# Sequence changes in a minibinder for a ferritin-like protein from Helicobacter

The target is a ferritin-like domain-containing protein from Helicobacter, possibly one domain of a longer chain. The binder is a 75-residue minibinder with four helices.

Target sequence: MNFFAALEKILFAEDPDQKIALFREFHEDFHYTKKYDFDHQSPIKISPLPSYHSFCQIIHPTRIRRPKDLSSTNTLAKVIHSIVHIEYSAIDLALDASYRFRNLSPQYYTDWLEVAQEEISHFLLLRSLLQDLGFDYGDFPVHQNLFDAQMATNHSLSHRMGLVHRALEANGLDANPFVAQKISQSSHAIAKKALSVLDIILRDEISHVHKGDKWWRAYKKEGEDFLSLLRDYRHFSPMSKILNKEARLQAGYTKEELLLIERDKPMEGSQY

Starting binder sequence: SDSELDEILDFDSDEFDFDDPEDIKKLKEMKKRYRKKYKKMDPDDIAYKLIKDAIRSDDFTKKTREELAWLISLQ

Backbone model:
């Protein structure tokens, strides 16, 4: 059975529960039965649509509402749904990283399948809280920024690792304590459970960013500079000014990199 | 449309918890400047660029930058 053919079926599954069931069987077999052949020459499929297009309304990020007060069931659900969507998108990113890039070391594939498993765990924890609030994944509009970043880097492993898995994943480290602080102001009973899940996500995301750094350094081209790479992808906002410096240092950022990211100025003359 | 940008970037709306009237004024001025400079872009893209640029600017207080970051967090 071909490893990449099995991954393709999982990656392009449009039903969340089917995707997760297929992945769990696949990942168990990958680790314990070794039944998969690695045919690195098998065809590579590109879909123009994210896997969630069939059950989510996709809109521009600026149109997604961010309630000021999260004490009502509905306002808390909107924020939890946004986090559910990010974790679901992260499942697909890890699966795509495992699927699209061929002829790499076995540890590369092990690492990204481990990330996919952890993102599934985060998704399920948060979806359960969303369901306790009386909603489900797909009930609120979403954006596709992470899918667009995926598509923009299909041509380059080092760009994918540097932009998506190091830089954009690290933006998640920055956002986590800020989102947690907003949720902590909620009087809703579910808010405390959501904070516990955000703690789990933060711990796991440090290792995900570190894996992005590891594989970017392993496969970056001679002369590829991280900051120059991020400037080429500036429209994806890979450089935050509000940094979780402690988590970024743990994930493999250097103090020099953090200073350069903080000092990078907006380019008013560009569309980005 | 120009009215669409005002709808997206209504800095006086309940969606924002700004605490510095000077920052609100600066954001409104930035909106006017961006509307003219980037008039070929869709209003949503202009708004998104403005928010991202303001978050990275030293011209705004930490509270203002955090409120803007809340708007586009989980992206």
């Amino acid at each position: 059975m071909n490893f990449f053919a099995a991954l393709e079926k999982i990656l392009f599954a449009e039903d969340p529960d089917q995707k997760i069931a297929l992945f769990r069987e696949f990942h168990e077999d990958f680790h314990y039965t070794k039944k998969y052949d690695f045919d690195h020459q098998s065809p590579i499929k590109i879909s123009p649509l994210p896997s969630y297009h069939s059950f989510c309304q996709i809109i521009h990020p600026t149109r997604i509402r961010r309630p000021k007060d999260l004490s009502s069931t509905n306002t808390l659900a909107k924020v939890i749904h946004s986090i559910v969507h990010i974790e679901y998108s992260a499942i697909d990113l890890a699966l795509d990283a495992s699927y699209r890039f061929r002829n790499l070391s076995p540890q590369y594939y092990t690492d990204w399948l481990e990330v996919a498993q952890e993102e599934i765990s985060h998704f399920l924890l948060l979806r359960s809280l969303l369901q306790d609030l009386g909603f489900d994944y797909g009930d609120f509009p979403v954006h596709q920024n992470l899918f667009d970043a995926q598509m923009a880097t299909n041509h380059s492993l080092s760009h994918r690792m540097g932009l998506v898995h190091r830089a954009l994943e690290a933006n998640g480290l920055d956002a986590n304590p800020f989102v947690a602080q907003k949720i902590s102001q909620s009087s809703h009973a579910i808010a405390k459970k959501a904070l516990s899940v955000l703690d789990i996500i933060l711990r796991d995301e440090i290792s995900h960013v570190h894996k992005g750094d590891k594989w970017w350094r392993a496969y970056k081209k001679e002369g590829e500079d991280f900051l120059s790479l991020l400037r080429d992808y500036r429209h994806f906002s890979p450089m935050s000014k509000i940094l979780n410096k402690e988590a970024r240092l743990q994930a493999g950022y250097t103090k020099e990199e953090l200073l350069l990211i903080e000092r990078d100025k907006p380019m008013e003359g560009s569309q980005y | 449309s120009d009215s669409e940008l005002d709808e997206i970037l209504d800095f006086d709306s309940d969606e924002f918890d700004f605490d510095d009237p000077e920052d609100i004024k600066k954001l409104k001025e930035m909106k006017k400047r961006y509307r003219k400079k980037y008039k070929k872009m869709d209003p949503d893209d202009i708004a998104y660029k403005l928010i991202k640029d303001a978050i990275r600017s030293d011209d705004f207080t930490k509270k203002t930058r955090e409120e803007l970051a809340w708007l586009i967090s989980l992206q």

All structures here are computed, and the effect of each replacement is inferred from a structure prediction model's interface score, not measured. Each round is compared with the reference, the best design so far.

## The site and the starting interface

The site combines helical target residues, among them Pro61, Thr62, Arg63, Phe178 and Lys182, with loops around Arg65 to Lys68 and Ser237 to Tyr272. It is rich in positive charge, and the starting binder meets much of that with acid. Binder Glu4 pairs with target Arg63, Glu15 with Arg65, Asp44 with Arg63, Asp58 with Lys241 and Lys265, and Glu67 with Lys182. In the other direction, binder Arg33 pairs with target Glu268 and Arg56 with Asp264.

Two aromatic side chains add broad contact. Binder Trp70, on helix 4, lies against target Arg66, Leu70, Val79, Phe178, Val179 and Lys182. Tyr48, on helix 3, covers His60, Pro61 and Thr62 and hydrogen-bonds to Asn145.

## Gln75 to Leu

The first round replaces Gln75, the binder's last residue, with leucine. The new design is superior by the score and becomes the reference. Gln75 rests on target Pro61 and His143 and hydrogen-bonds to Asn145, whereas Leu75 makes only slight contact with Arg66. Lys52 also loses a hydrogen bond to Ser237. The contacts therefore do not account for the gain; one possible reason is that leucine has no polar group left needing a partner.

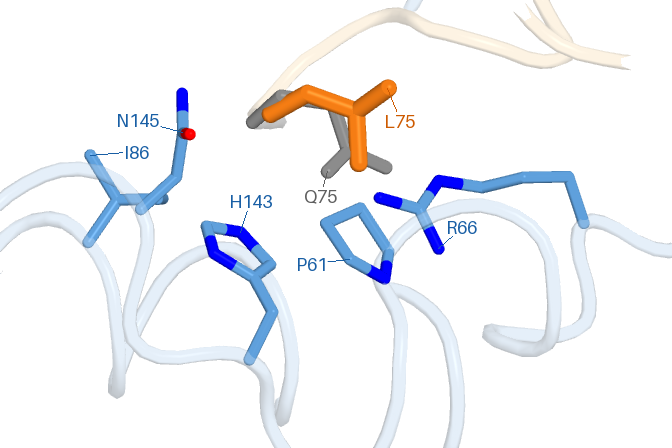
Gln75 to Leu, with target residues Pro61, Arg66, Ile86, His143 and Asn145; the old side chain is gray, the new one orange and the target's residues blue. In every panel, a dashed line is a polar contact in that particular model; the discussion ignores those that don't recur across predictions.

## Met41 to Ile with Asp58 to Gly

This round changes two binder loop residues, Met41 to Ile and Asp58 to Gly. By the score the pair is far inferior, and the reference stands. In the reference, Met41 grazes target Tyr272 and Asp58 grazes Lys265. The variant is not placed on the target with any confidence, so its contacts cannot be read. Glycine removes an acid close to a lysine, which may contribute, but the two replacements are not separated.

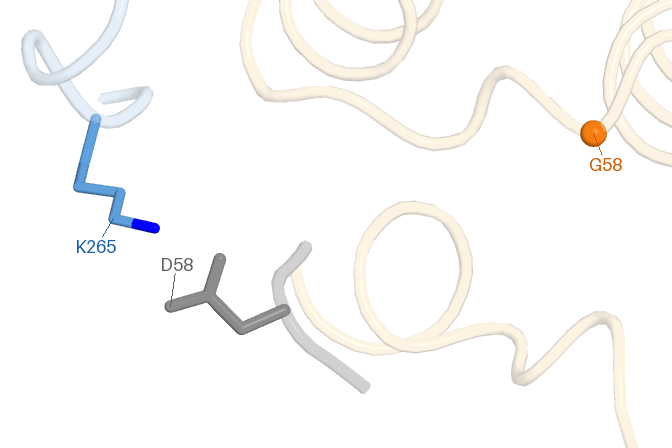
Asp58 to Gly, with the variant laid onto the earlier design's pose and target residue Lys265 drawn.

## Ala69 to Ile with Leu71 to Val

Two helix 4 residues change here, Ala69 to Ile and Leu71 to Val. The result is again far inferior by the score, and neither is kept. Ala69 has no steady contact with the target, and Leu71 only brushes Arg66. With the variant, the model loses a confident placement of the binder. Since Ala69 hardly meets the target, the added bulk of isoleucine may disturb the binder itself, though this round cannot say which replacement matters.

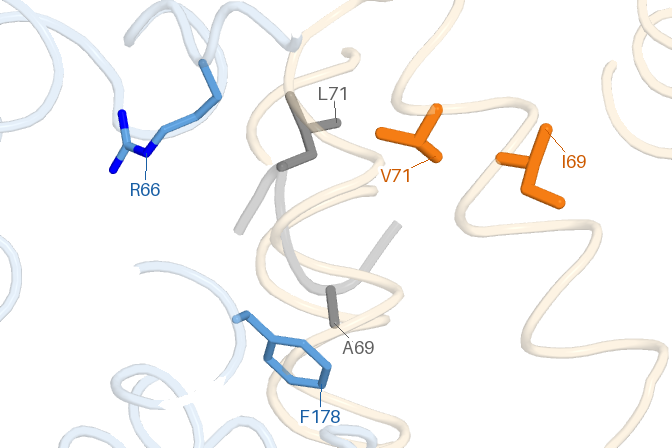
Leu71 to Val and Ala69 to Ile, with the variant laid onto the earlier design's pose and target residues Arg66 and Phe178 drawn.

## Tyr48 to Arg with Glu66 to Gln

Tyr48 on helix 3 becomes arginine, and Glu66 on helix 4 becomes glutamine. The pair is far inferior by the score, so both original residues stay. Tyr48 lies against target Thr62; Arg48 moves to His60 and hydrogen-bonds to Asn145. Gln66 keeps Glu66's contact with Phe178 and adds Ile242. Contact is thus largely preserved, and the drop is not obvious from it. Loss of the aromatic ring at position 48 is a plausible cause, but not an isolated one.

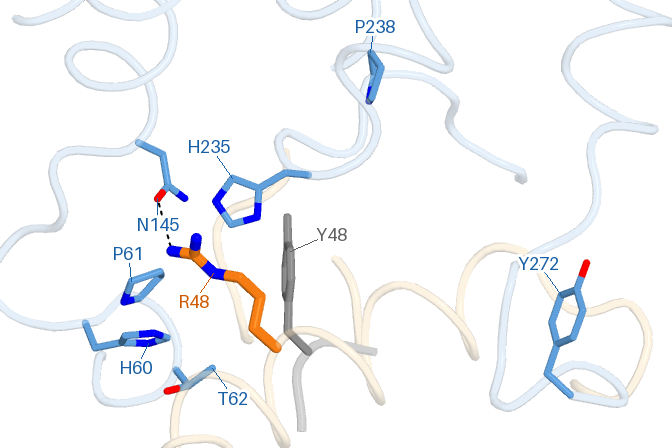
Tyr48 to Arg, with target residues His60, Pro61, Thr62, Asn145, His235, Pro238 and Tyr272.

## Lys52 to Gln with Ile55 to Val

Both replacements in this round fall on helix 3: Lys52 to Gln and Ile55 to Val. The variant is level with the reference by the score and is not carried forward. Lys52 rests on target Tyr272, while Gln52 turns to Arg234, His235 and Ser237 with several hydrogen bonds. Val55 keeps only a light touch on Ile242, where Ile55 also grazes Ser240 and Lys241. Valine is nonpolar like isoleucine, which may be why the change is tolerated.

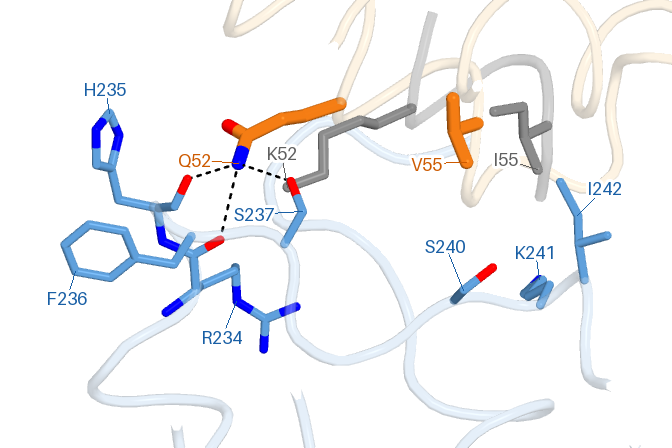
Lys52 to Gln and Ile55 to Val, with target residues Arg234, His235, Phe236, Ser237, Ser240, Lys241 and Ile242.

## Lys52 to Gln

Here Lys52 to Gln stands alone. It too matches the reference by the score, which stays as it is. The side chain trades its contact with target Tyr272 for hydrogen bonds to the backbone of His235 and to Ser237, and binder Tyr48 gains a hydrogen bond to the His235 backbone. The new polar contacts seem only to offset what the lysine provided.

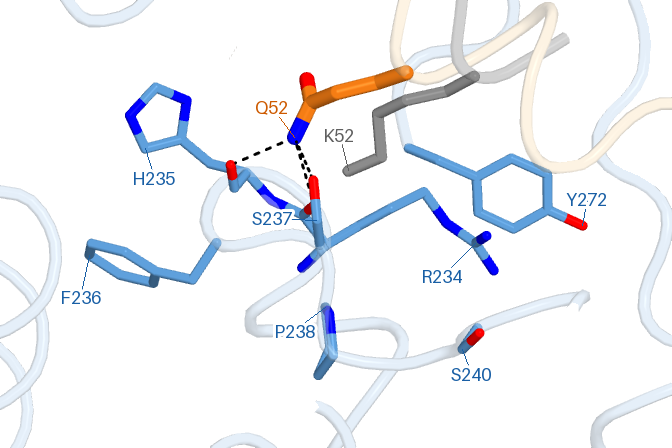
Lys52 to Gln, with target residues Arg234, His235, Phe236, Ser237, Pro238, Ser240 and Tyr272.

## Arg56 to Lys

Arg56, on helix 3, is replaced by lysine. The design is inferior by the score, and arginine is retained. Arg56 hydrogen-bonds to the backbone of target Asp264 and lies on Pro266. Lys56 reaches the backbone of Met239 and Ile261 instead and touches more residues. Number of contacts does not explain the loss. Both side chains are positive, so the likelier difference is that arginine's larger head group can form more hydrogen bonds.

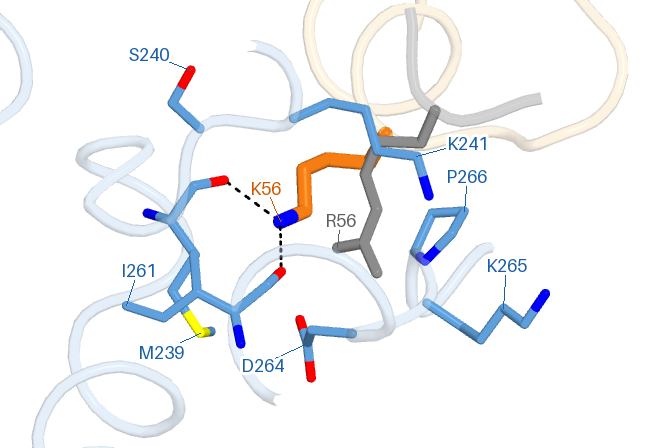
Arg56 to Lys, with target residues Met239, Ser240, Lys241, Ile261, Asp264, Lys265 and Pro266.

## Ser73 to Gly

In the loop after helix 4, Ser73 becomes glycine. This version is superior by the score and is the new reference, now carrying Leu75 and Gly73. Residue 73 only skims target Arg66 before and after. The visible change is next door, where the backbone of Trp70 gains a hydrogen bond to Arg66. Glycine's flexibility may let the chain end settle better, although the contacts only hint at this.

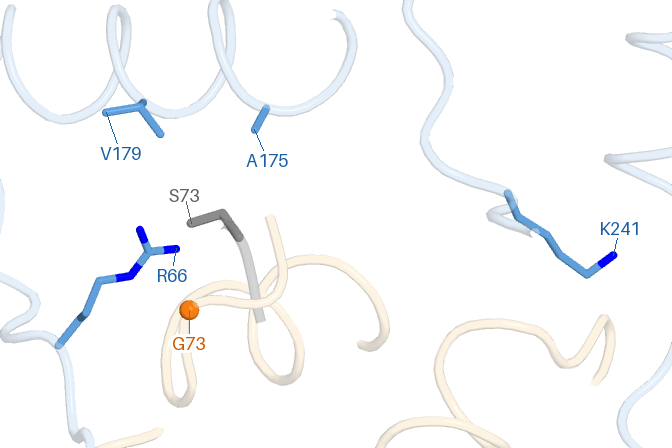
Ser73 to Gly, with target residues Arg66, Ala175, Val179 and Lys241.

## Leu71 to Lys

Leu71, on helix 4, is exchanged for lysine. Neither design is ahead by the score, and leucine remains. Leu71 lies on target Arg65 and shares a backbone hydrogen bond with Arg66; Lys71 turns to Thr62, touching it and hydrogen-bonding to its backbone. Small gains at Glu4 and Ile8 accompany the loss of Asp53's contact with Pro266. Gains and losses appear to balance.

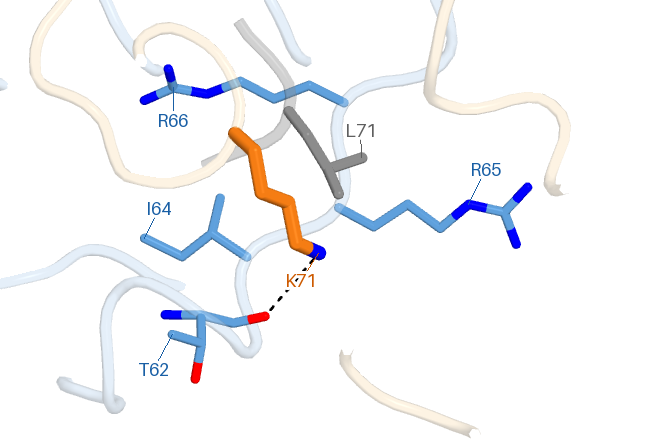
Leu71 to Lys, with target residues Thr62, Ile64, Arg65 and Arg66.

## Glu4 to Tyr

On helix 1, Glu4 gives way to tyrosine. The score shows no real difference, and glutamate is kept. Glu4 forms a salt bridge with target Arg63, while Tyr4 merely grazes that residue. Binder Arg56 also shifts from Met239 to Arg234. The modelled salt bridge apparently adds little that the score registers.

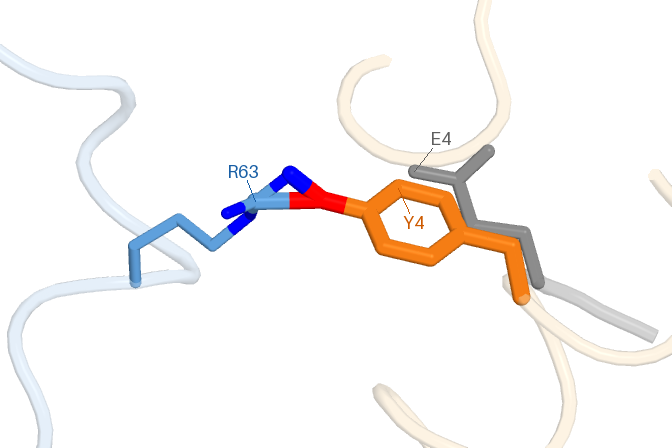
Glu4 to Tyr, with target residue Arg63.

## Ile55 to Asp

Ile55 is replaced by aspartate. The outcome is far inferior by the score, and isoleucine stays. Residue 55 only grazes the target either way: Lys241 and Ile242 before, Lys241 after. Elsewhere, Trp70 loses its contact with Leu70 and its hydrogen bond to the Pro67 backbone. With so little target contact at stake, a charge may be unwelcome because Ile55 helps hold the binder's own helices together.

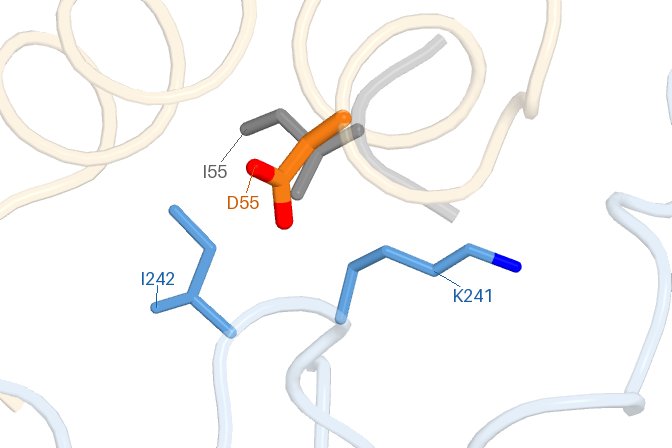
Ile55 to Asp, with target residues Lys241 and Ile242.

## Lys37 to Glu with Asp44 to Ala

This round joins Lys37 to Glu on helix 2 with Asp44 to Ala on helix 3. The pair is superior by the score, and both replacements enter the reference. Asp44 has a salt bridge with target Arg63, a hydrogen bond to Thr62 and contact with His60; Ala44 keeps only His60. Residue 37 touches Gly269 lightly throughout, losing a slight contact with Glu268. The contacts do not explain the gain. Alanine may spare the cost of burying a charge, but neither replacement is tested alone.

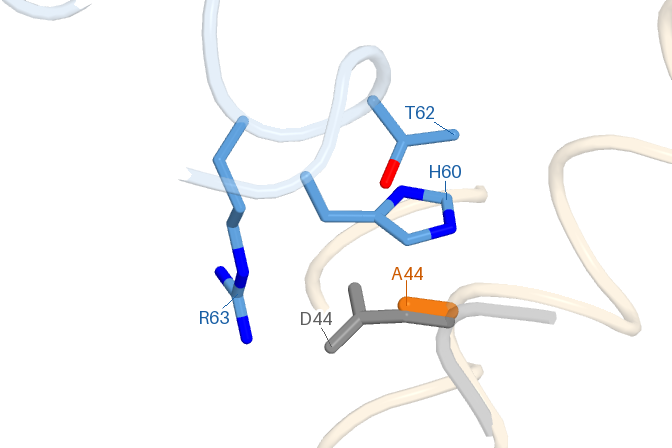
Asp44 to Ala, with target residues His60, Thr62 and Arg63.

## Lys52 to Gln in the updated reference

Lys52 to Gln returns, now alongside Gly73, Glu37 and Ala44. This time it is inferior by the score, and lysine stays. Both side chains hydrogen-bond to the His235 backbone, and Gln52 adds a hydrogen bond and contact with Ser237. Added contacts thus accompany a worse result, which they cannot explain; the effect evidently depends on the surrounding sequence.

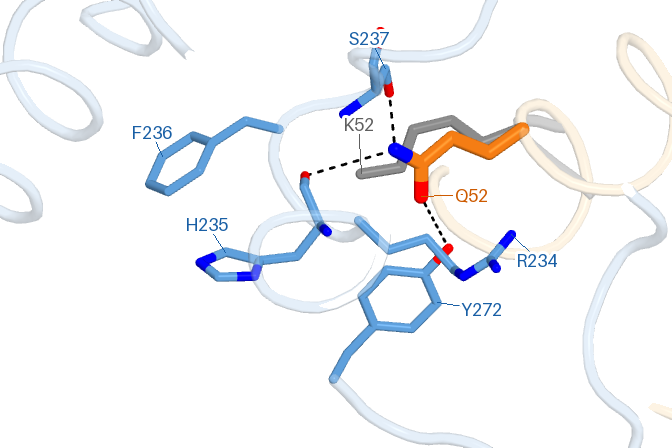
Lys52 to Gln, with target residues Arg234, His235, Phe236, Ser237 and Tyr272.

## Glu66 to Lys

Glu66 on helix 4 becomes lysine. The variant is inferior by the score, and glutamate remains. Lys66 keeps the contact with target Phe178 and adds Ile242, while Glu67 gains a salt bridge with Lys182 and Asp53 loses Pro266. A likely reason is charge: another positive group suits a surface already rich in lysine and arginine poorly.

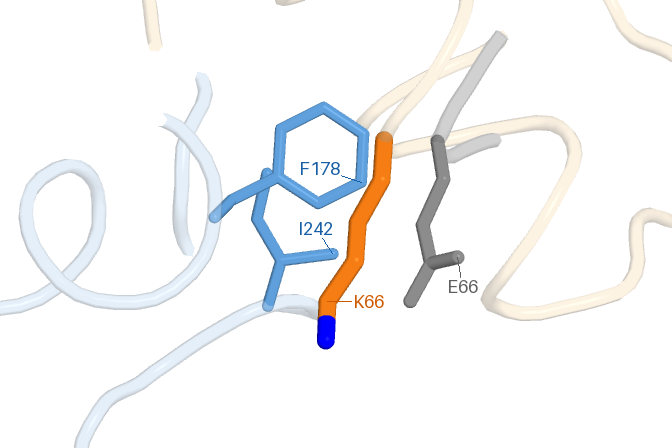
Glu66 to Lys, with target residues Phe178 and Ile242.

## The final design

The best design carries Leu75, Gly73, Glu37 and Ala44, and is far superior to the start by the score.

Final binder sequence: SDSELDEILDFDSDEFDFDDPEDIKKLKEMKKRYRKEYKKMDPADIAYKLIKDAIRSDDFTKKTREELAWLIGLL

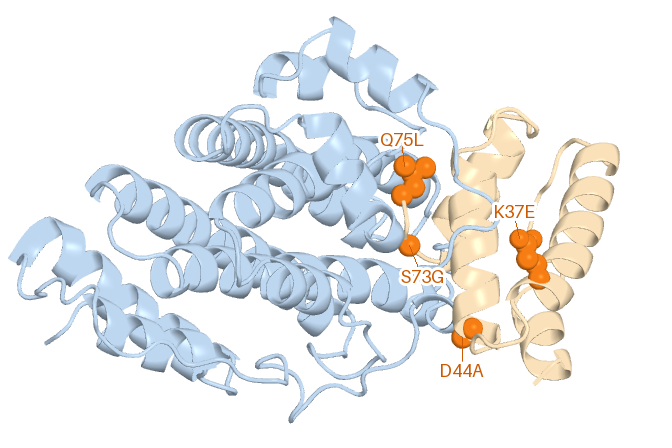
The whole final complex, target pale blue and binder pale orange, with the side chains that differ from the start as orange spheres.

## What this target wants from a binder

The predictions favor a nonpolar end to the chain: leucine at 75, which in the final model rests on target Phe178 and Ile242, after a glycine at 73. Trp70, never varied, spans the broadest patch, from Arg66 to Lys182. Arginine is preferred to lysine at 56, facing Asp264 and Pro266. Glutamate is preferred to lysine at 66, beside Phe178.

Position 55 wants a nonpolar side chain; valine passes in company with another change, and aspartate fails badly. Tyrosine at 48 looks worth keeping, though its replacement is tested only together with one at 66. Glutamate at 37 and alanine at 44 are favored as a pair.

Some positions are forgiving. Tyrosine does as well as glutamate at 4, and lysine as well as leucine at 71. Lysine at 52 is the safer choice, since glutamine is neutral in one background and worse in another.

The predictions advise against extra positive charge near Phe178 and charge at 55. They also urge caution with the pairs at 41 and 58 and at 69 and 71, where the culprit is unknown. Above all, more modelled contacts do not reliably mean a better score.